Student: What surface does this nanobody cover?

Tutor: It covers a mostly helical face of a DUF2019 domain-containing protein from Bacillales, with hydrophobic side chains among polar and acidic ones. Every structure and outcome we discuss is computed, not measured.

Student: Here is the target: MKNDELIEEYVSLIIEQGKAFEDANDKLNNKLDSRAEKIFEKISKSNQLKKMIMYLNHENDYVKFAVASKVYSFEPELSKEALKKVADGDSLLKMVVEITLNEINN

And the starting nanobody: EVQLVESGGGLVQPGGSLRLSCAASGYISSDNAMGWYRQAPGKGREFVAAIIGEDYRSYADSVKGRFTISRDNSKNTVYLQMNSLRAEDTAVYYCAAALDVDRISLYWGQGTQVTVSS

Structure prediction before any mutation:
């Protein structure tokens, strides 16, 4: 279960990062971003990227966005679907996601 | 470094109009998004409108048909024309810019108050 613990830690960090973003806490946001990227490197090096695909359906929009960004290269259609749901939601990410979707479709 | 400065807020009667401006200092590519969020008393910030490049515009359902976003790239400025204002449009309006597509991050202005009251 070591593998699932890394992904669950990554997801927990992204949820906290989303809250820091909503609170306009740039210092905490940057710190959590760096920590999440470090955990992602461990996930990638342990060949666990495919296990992240299920989190494209997570209820939290920040998790959908972060996971879509990481798995897009090998699951582009599911990642686009997740990003569209974020764009249709109520999160503060709407502007960020719309740039991402515009670049993907071009 | 980018700084965003809003102006044009004020007190207006229901059914009235206001035009908000957001001037950006620093470099913003025409391909980046700029837009507006708002925060009513006791509530979180919510999306209002965004513009990407010259022609792509997005609006919250609650403001479609009443608000128009536009951009003057020569002045590095984004505008929000607000018509048919309602009491529920009362909020602090924040200019925002999205410069990095892979990050959970926005640049924010300081906000301008819009009050719709008879």
């Amino acid at each position: 279960m070591k593998n699932d613990e890394l992904i669950e830690e990554y997801v927990s960090l992204i949820i906290e990062q989303g809250k820091a973003f909503e609170d306009a806490n740039d210092k905490l946001n940057n710190k959590l971003d760096s920590r999440a990227e470090k955990i992602f490197e461990k996930i990638s090096k342990s060949n666990q990227l495919k296990k992240m695909i299920m989190y494209l359906n997570h209820e939290n929009d920040y998790v959908k966005f972060a996971v879509a960004s990481k798995v897009y290269s090998f699951e582009p259609e599911l990642s686009k679907e997740a990003l569209k749901k974020v764009a249709d939601g109520d999160s503060l990410l709407k502007m960020v996601v719309e740039i991402t979707l515009n670049e993907i479709n071009n | 470094e980018v700084q965003l400065v809003e102006s044009g807020g004020g007190l207006v009667q229901p059914g009235g109009s206001l035009r908000l401006s957001c001037a950006a200092s620093g470099y913003i590519s025409s391909d980046n998004a700029m837009g507006w969020y708002r925060q009513a008393p006791g509530k979180g910030r919510e999306f209002v409108a965004a513009i990407i490049g010259e022609d792509y515009r997005s609006y919250a359902d609650s403001v479609k048909g009443r608000f128009t976003i536009s951009r003057d790239n020569s002045k590095n400025t984004v505008y929000l024309q607000m018509n048919s204002l309602r009491a529920e449009d009362t909020a602090v309006y924040y200019c925002a810019a999205a410069l990095d597509v892979d990050r959970i991050s926005l640049y924010w202005g300081q906000g301008t108050q819009v009050t719709v009251s008879s």

Where do they meet?

Tutor: Numbering runs sequentially along each chain, not by an antibody scheme. The binder's framework, CDR1 and CDR2 cover the target from L92 to I99, while CDR3 also reaches target F21, Y62 and F65.

Student: What does the first round, G35F+R103N, do?

Tutor: The predicted effect is strongly negative. Binder G35 in CDR1 grazes target M95, and R103 in CDR3 hydrogen-bonds to target N30. The variant has no reliable pose, so crowding by phenylalanine is only a possibility.

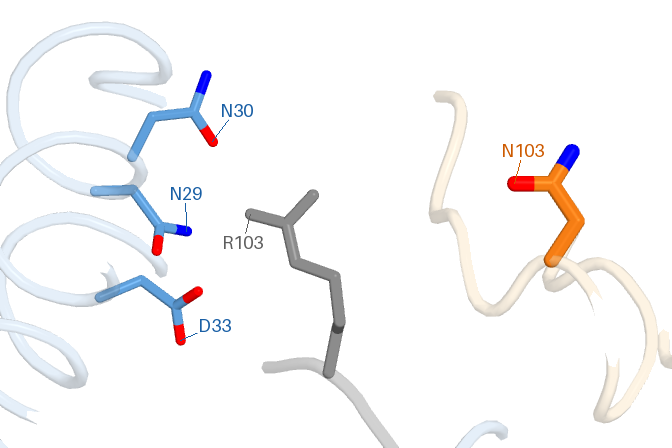
R103N is overlaid on the earlier pose near target N29, N30 and D33, with the old side chain gray, the new one orange and target residues blue. The close-ups each come from a single predicted structure, whose polar contacts are dashed; the description keeps to bonds found in a majority of the models.

Student: And G35L+L106Y?

Tutor: Predicted affinity decreases sharply. Binder L106 in CDR3 originally rests against target F21 and V96. Both substitutions add bulk beside hydrophobic target residues and may not fit, but the new arrangement is uncertain.

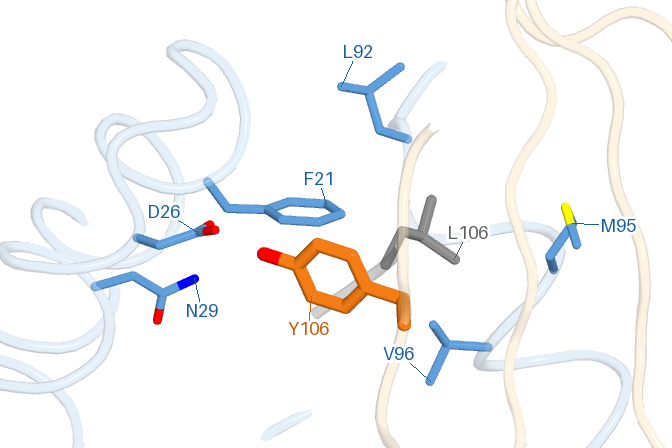
L106Y is overlaid on the earlier pose near target F21, M95 and V96.

Student: What about I52P+I104V?

Tutor: It is computed to be very unfavorable, with no dependable placement. Binder I52 in CDR2 normally lies against target E98 and I99, and I104 in CDR3 nestles among target Q17, F21, Y62, F65 and L93. Proline could distort the backbone, and valine could underfill that pocket.

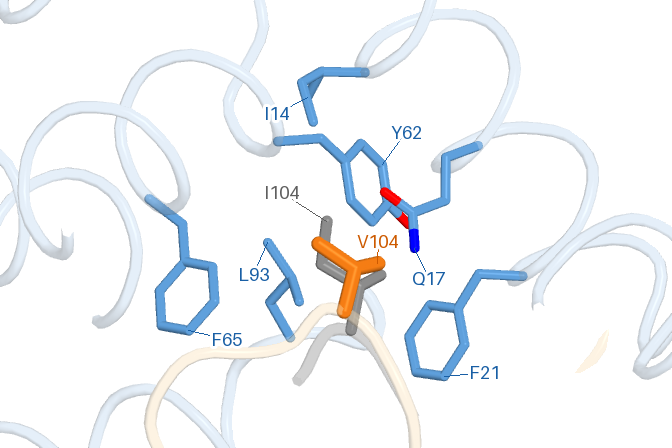
I104V is shown among target Q17, F21, Y62, F65 and L93.

Student: How does A96L+R103T fare?

Tutor: The modelled interaction gets much weaker. Binder A96 in CDR3 just brushes target M95, where leucine may lack room, and threonine may be too short to reach target N30. No trustworthy pose settles the question.

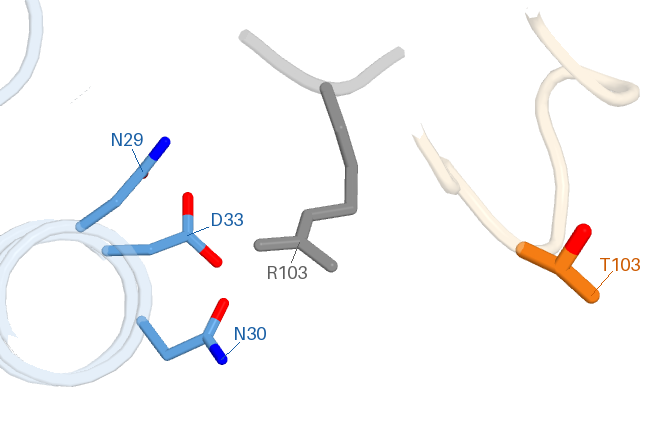
R103T is overlaid on the earlier pose beside target N29, N30 and D33.

Student: And A98I+R103Y?

Tutor: That pair is predicted to be severely damaging. Binder A98 in CDR3 already touches target M95 and V96, so isoleucine might crowd them, while tyrosine removes a positive charge. The new contacts cannot be assigned with confidence.

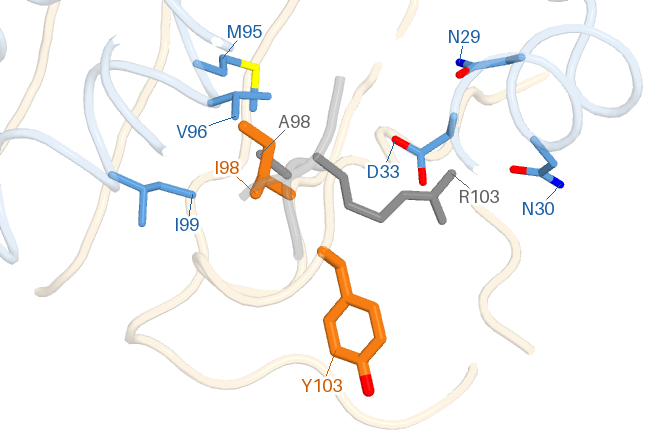
A98I+R103Y is overlaid on the earlier pose near target N30, D33, M95 and V96.

Student: What happens with R103Y+L106F?

Tutor: Predicted affinity decreases greatly. Tyrosine trades the hydrogen bond to target N30 for packing against target D33. Binder F106 keeps leucine's partners and adds target M95, but binder A98 loses its packing, suggesting the ring displaces a neighbor.

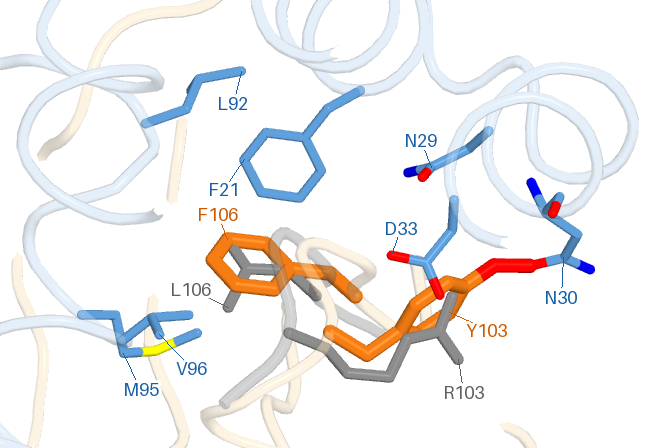
R103Y+L106F is shown with target F21, N30, D33, M95 and V96.

Student: And D100E+R103K?

Tutor: The predicted effect is positive, and both substitutions enter the working design. Lysine replaces the hydrogen bond to target N30 with a salt bridge to target D33. In CDR3, D100E merely shifts a glancing contact from target V96 to I99. Charge pairing is the likelier explanation, though it is not isolated.

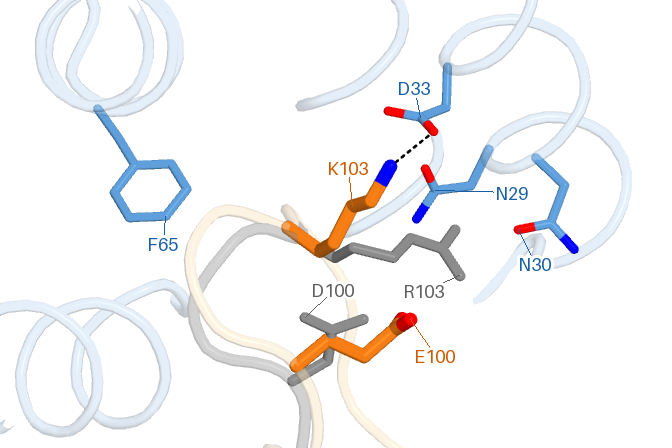
D100E+R103K is shown with target N29, N30, D33 and F65.

Student: What does K103F do alone?

Tutor: It makes the modelled interaction far weaker. Phenylalanine lies against target D33 but cannot form the salt bridge, and a nonpolar ring is probably a poor partner for that carboxylate.

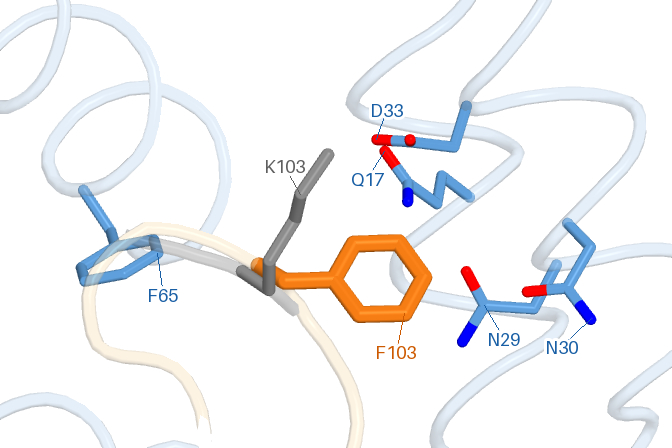
K103F is shown near target N30, D33 and F65.

Student: How about D102N+L106F?

Tutor: This is computed to be highly unfavorable. Binder N102 in CDR3 keeps aspartate's hydrogen bond to target S69, and F106 retains target F21, M95 and V96. However, binder A96 and A98 lose packing against target M95 and V96, respectively. The larger ring, the lost charge or both could be responsible.

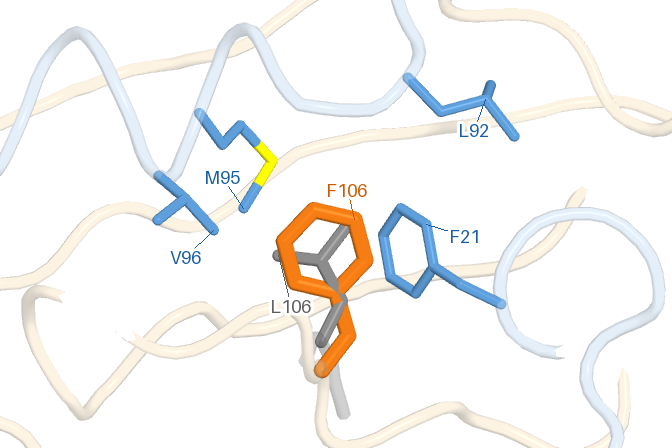
L106F is shown with target F21, L92, M95 and V96.

Student: And D31S+I104T?

Tutor: Predicted affinity decreases. Binder position 31 in CDR1 only skims target I99 either way. Threonine keeps the backbone hydrogen bond to target N29 but loses target Q17 and F65, and binder K103 loses its salt bridge. A smaller, polar residue seems ill suited to this aromatic pocket.

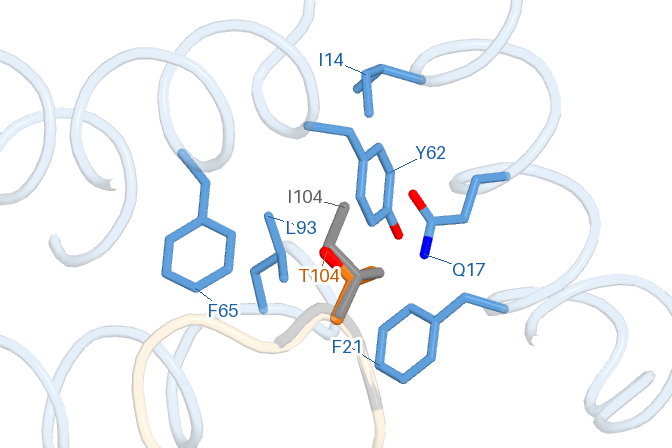
I104T is shown among target Q17, F21, Y62, F65 and L93.

Student: What about K103L?

Tutor: It is predicted to be damaging. Leucine gives up the salt bridge to target D33 and only brushes target F65 and V96, again suggesting that hydrophobicity cannot replace the charge.

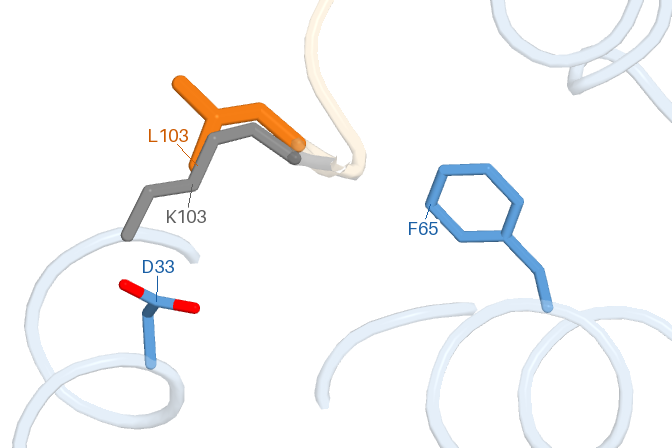
K103L is shown with target D33 and F65.

Student: And G35M+K103Y?

Tutor: The predicted effect is very negative, and the pose is unreliable. Methionine adds bulk where glycine grazes target M95, and tyrosine removes the charge paired with target D33. Either could account for it.

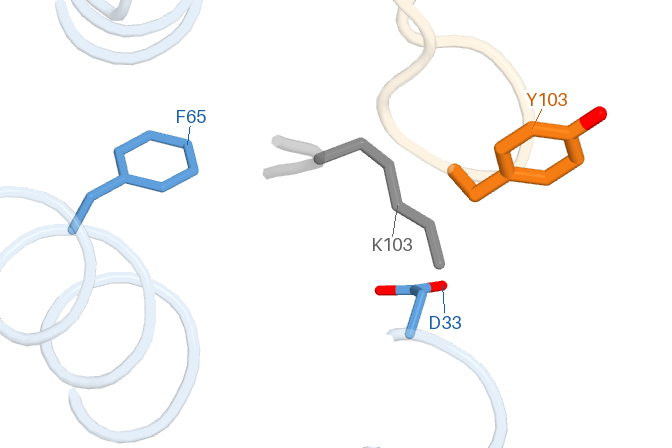
K103Y is overlaid on the earlier pose beside target D33 and F65.

Student: What comes of K103L+I104L?

Tutor: The modelled interaction gets much weaker, more so than with K103L alone. Besides the lost salt bridge, binder L104 loses target F65 and L93, and binder A98 loses target V96, although binder W108 gains target L92. Since leucine and isoleucine are isomers, the pocket appears sensitive to shape.

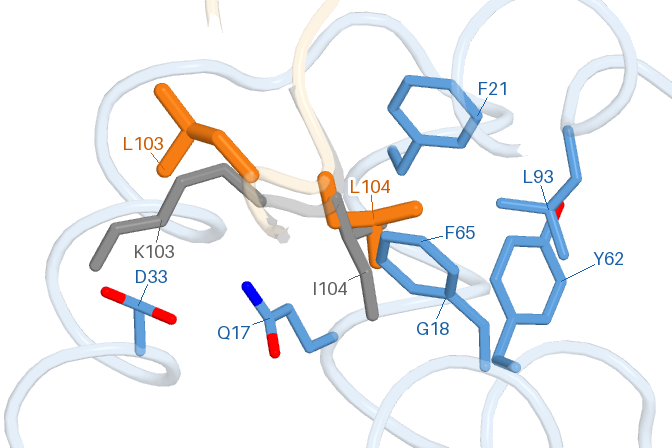
K103L+I104L is shown with target F21, D33, Y62, F65 and L93.

Student: And D31I?

Tutor: Predicted affinity increases, so the working design takes it. Aspartate skims target I99, whereas isoleucine has no steady contact. Elsewhere, binder N32 and W108 gain packing against target I99 and L92, respectively, and binder D102 hydrogen-bonds to target T100. Meanwhile binder Y56 loses target E98, and binder A98 loses target M95. The benefit looks indirect, and the contacts do not clearly explain it.

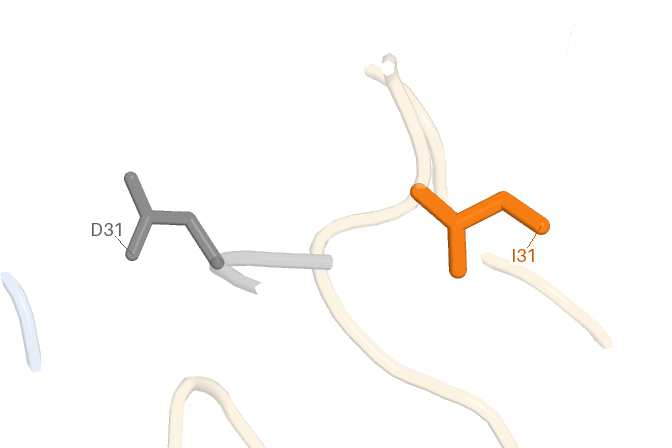
D31I is shown with the old binder overlaid on the new pose and no target residue near enough to draw.

Student: How does A97F+D102L fare?

Tutor: It is computed to be unfavorable. In CDR3, A97F turns a faint touch on target M95 into no steady contact. Leucine lies against target S69 and T100 without aspartate's hydrogen bonds, and binder W108 loses target L92. The added bulk may fit poorly at either site.

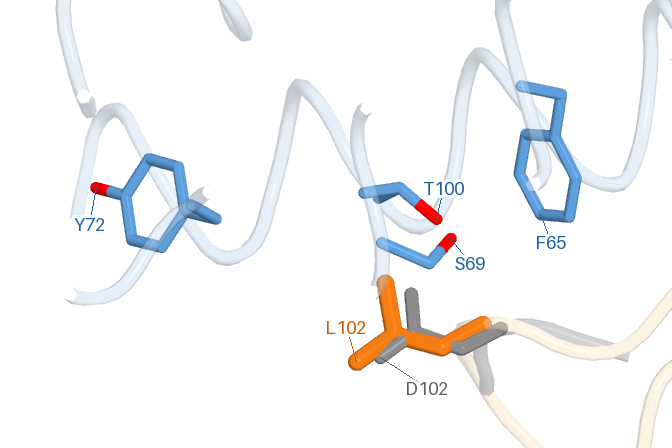
D102L is shown with target F65, S69, Y72 and T100.

Student: And G53T+D102G?

Tutor: This pair is predicted to be advantageous and joins the working design. Binder position 53 in CDR2 grazes target N102 before and after. Glycine drops the hydrogen bonds to target S69 and T100, so those appear dispensable. Binder F47 gains packing and a backbone hydrogen bond with target D90, and binder Y56 regains its bond to target E98, while binder A96 and I104 lose target M95 and L93, respectively. A more flexible loop may let the binder settle differently, but neither substitution can take sole credit.

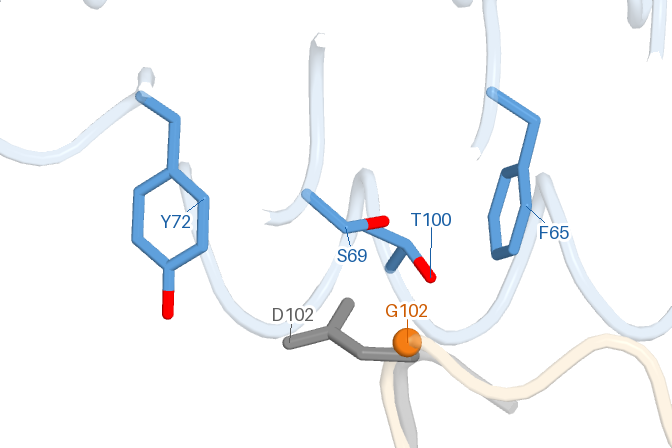
D102G is shown with target F65, S69, Y72 and T100.

Student: What does N32R+L106F do?

Tutor: The modelled interaction gets weaker. Arginine in CDR1 adds only a light touch on target E103, and phenylalanine keeps leucine's partners. Despite some new packing elsewhere, binder E46 comes near target D90, where the like charges may repel.

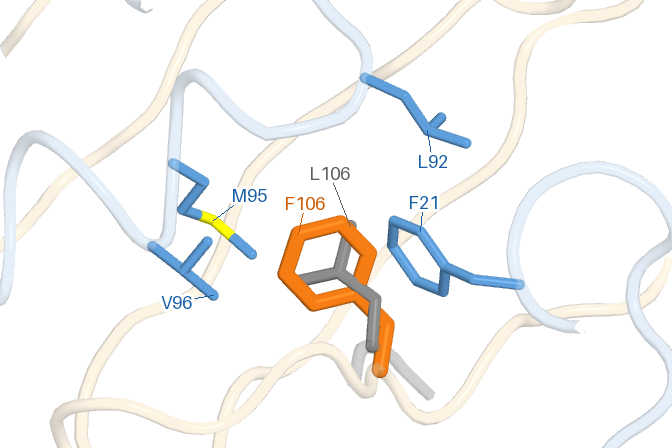
L106F is shown beside target F21, L92, M95 and V96.

Student: And I104K+L106I?

Tutor: Predicted affinity decreases steeply. Lysine keeps the pocket contacts and hydrogen-bonds to target Q17, but burying its charge is probably costly. Binder I106 only grazes the patch around target F21 and V96 that leucine covers, and binder F47 loses target D90.

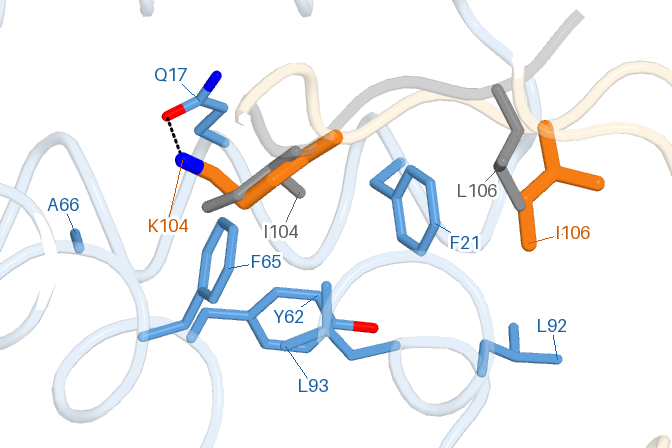
I104K+L106I is shown among target Q17, F21, Y62, F65 and L92.

Student: What about E100R+S105N?

Tutor: It is predicted to be tolerated, with essentially no change, and the working design stays as it is. Binder position 100 has no steady contact with either charge. In CDR3, S105N turns a light touch on target N29 into a hydrogen bond, perhaps offset by binder F47 losing target D90.

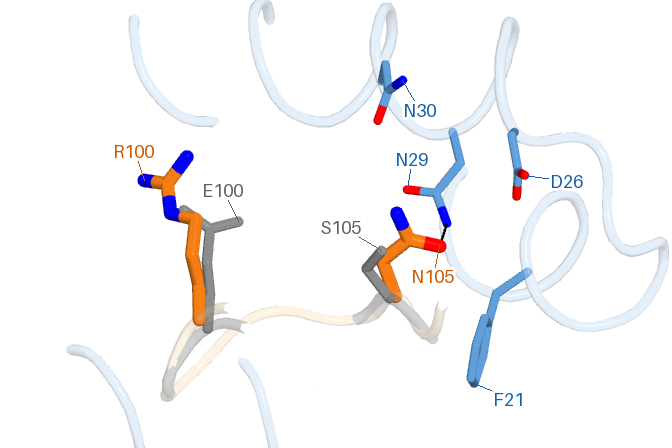
E100R+S105N is shown with target F21, D26, N29 and N30.

Student: Which design comes out best overall?

Tutor: The one carrying D31I+G53T+D100E+D102G+R103K, with a confidently modelled interface and a predicted interaction far stronger than at the start: EVQLVESGGGLVQPGGSLRLSCAASGYISSINAMGWYRQAPGKGREFVAAIITEDYRSYADSVKGRFTISRDNSKNTVYLQMNSLRAEDTAVYYCAAALEVGKISLYWGQGTQVTVSS

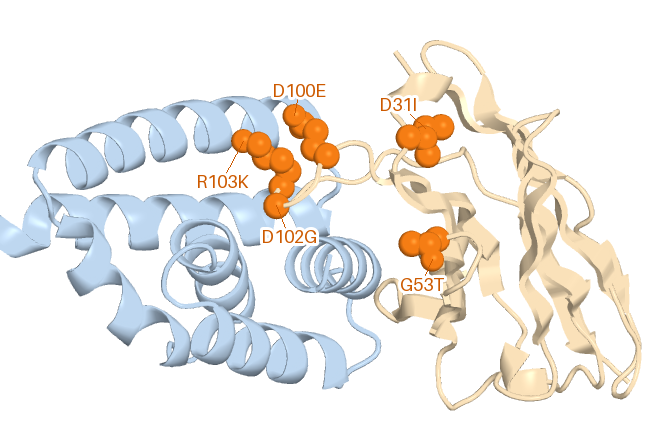
The whole complex shows the target in pale blue, the binder in pale orange and the substituted side chains as orange spheres.

Student: So what does this target want from a binder?

Tutor: The predictions favor a CDR3 with lysine at 103 to pair with target D33 and E37, isoleucine at 104 among target Q17, F21, Y62 and F65, and leucine at 106 against target F21, M95 and V96. Binder Y37, F47, I52, Y56, V101 and W108 add largely hydrophobic or aromatic cover along target D90 to E103, though most of these are never varied.

They disfavor uncharged residues at binder 103, smaller, polar or differently branched residues at 104, aromatic rings at 106, and extra bulk at 35 and 96 to 98 beside target M95. Most of those warnings come from paired substitutions, so the best supported are to keep lysine at 103 and isoleucine at 104.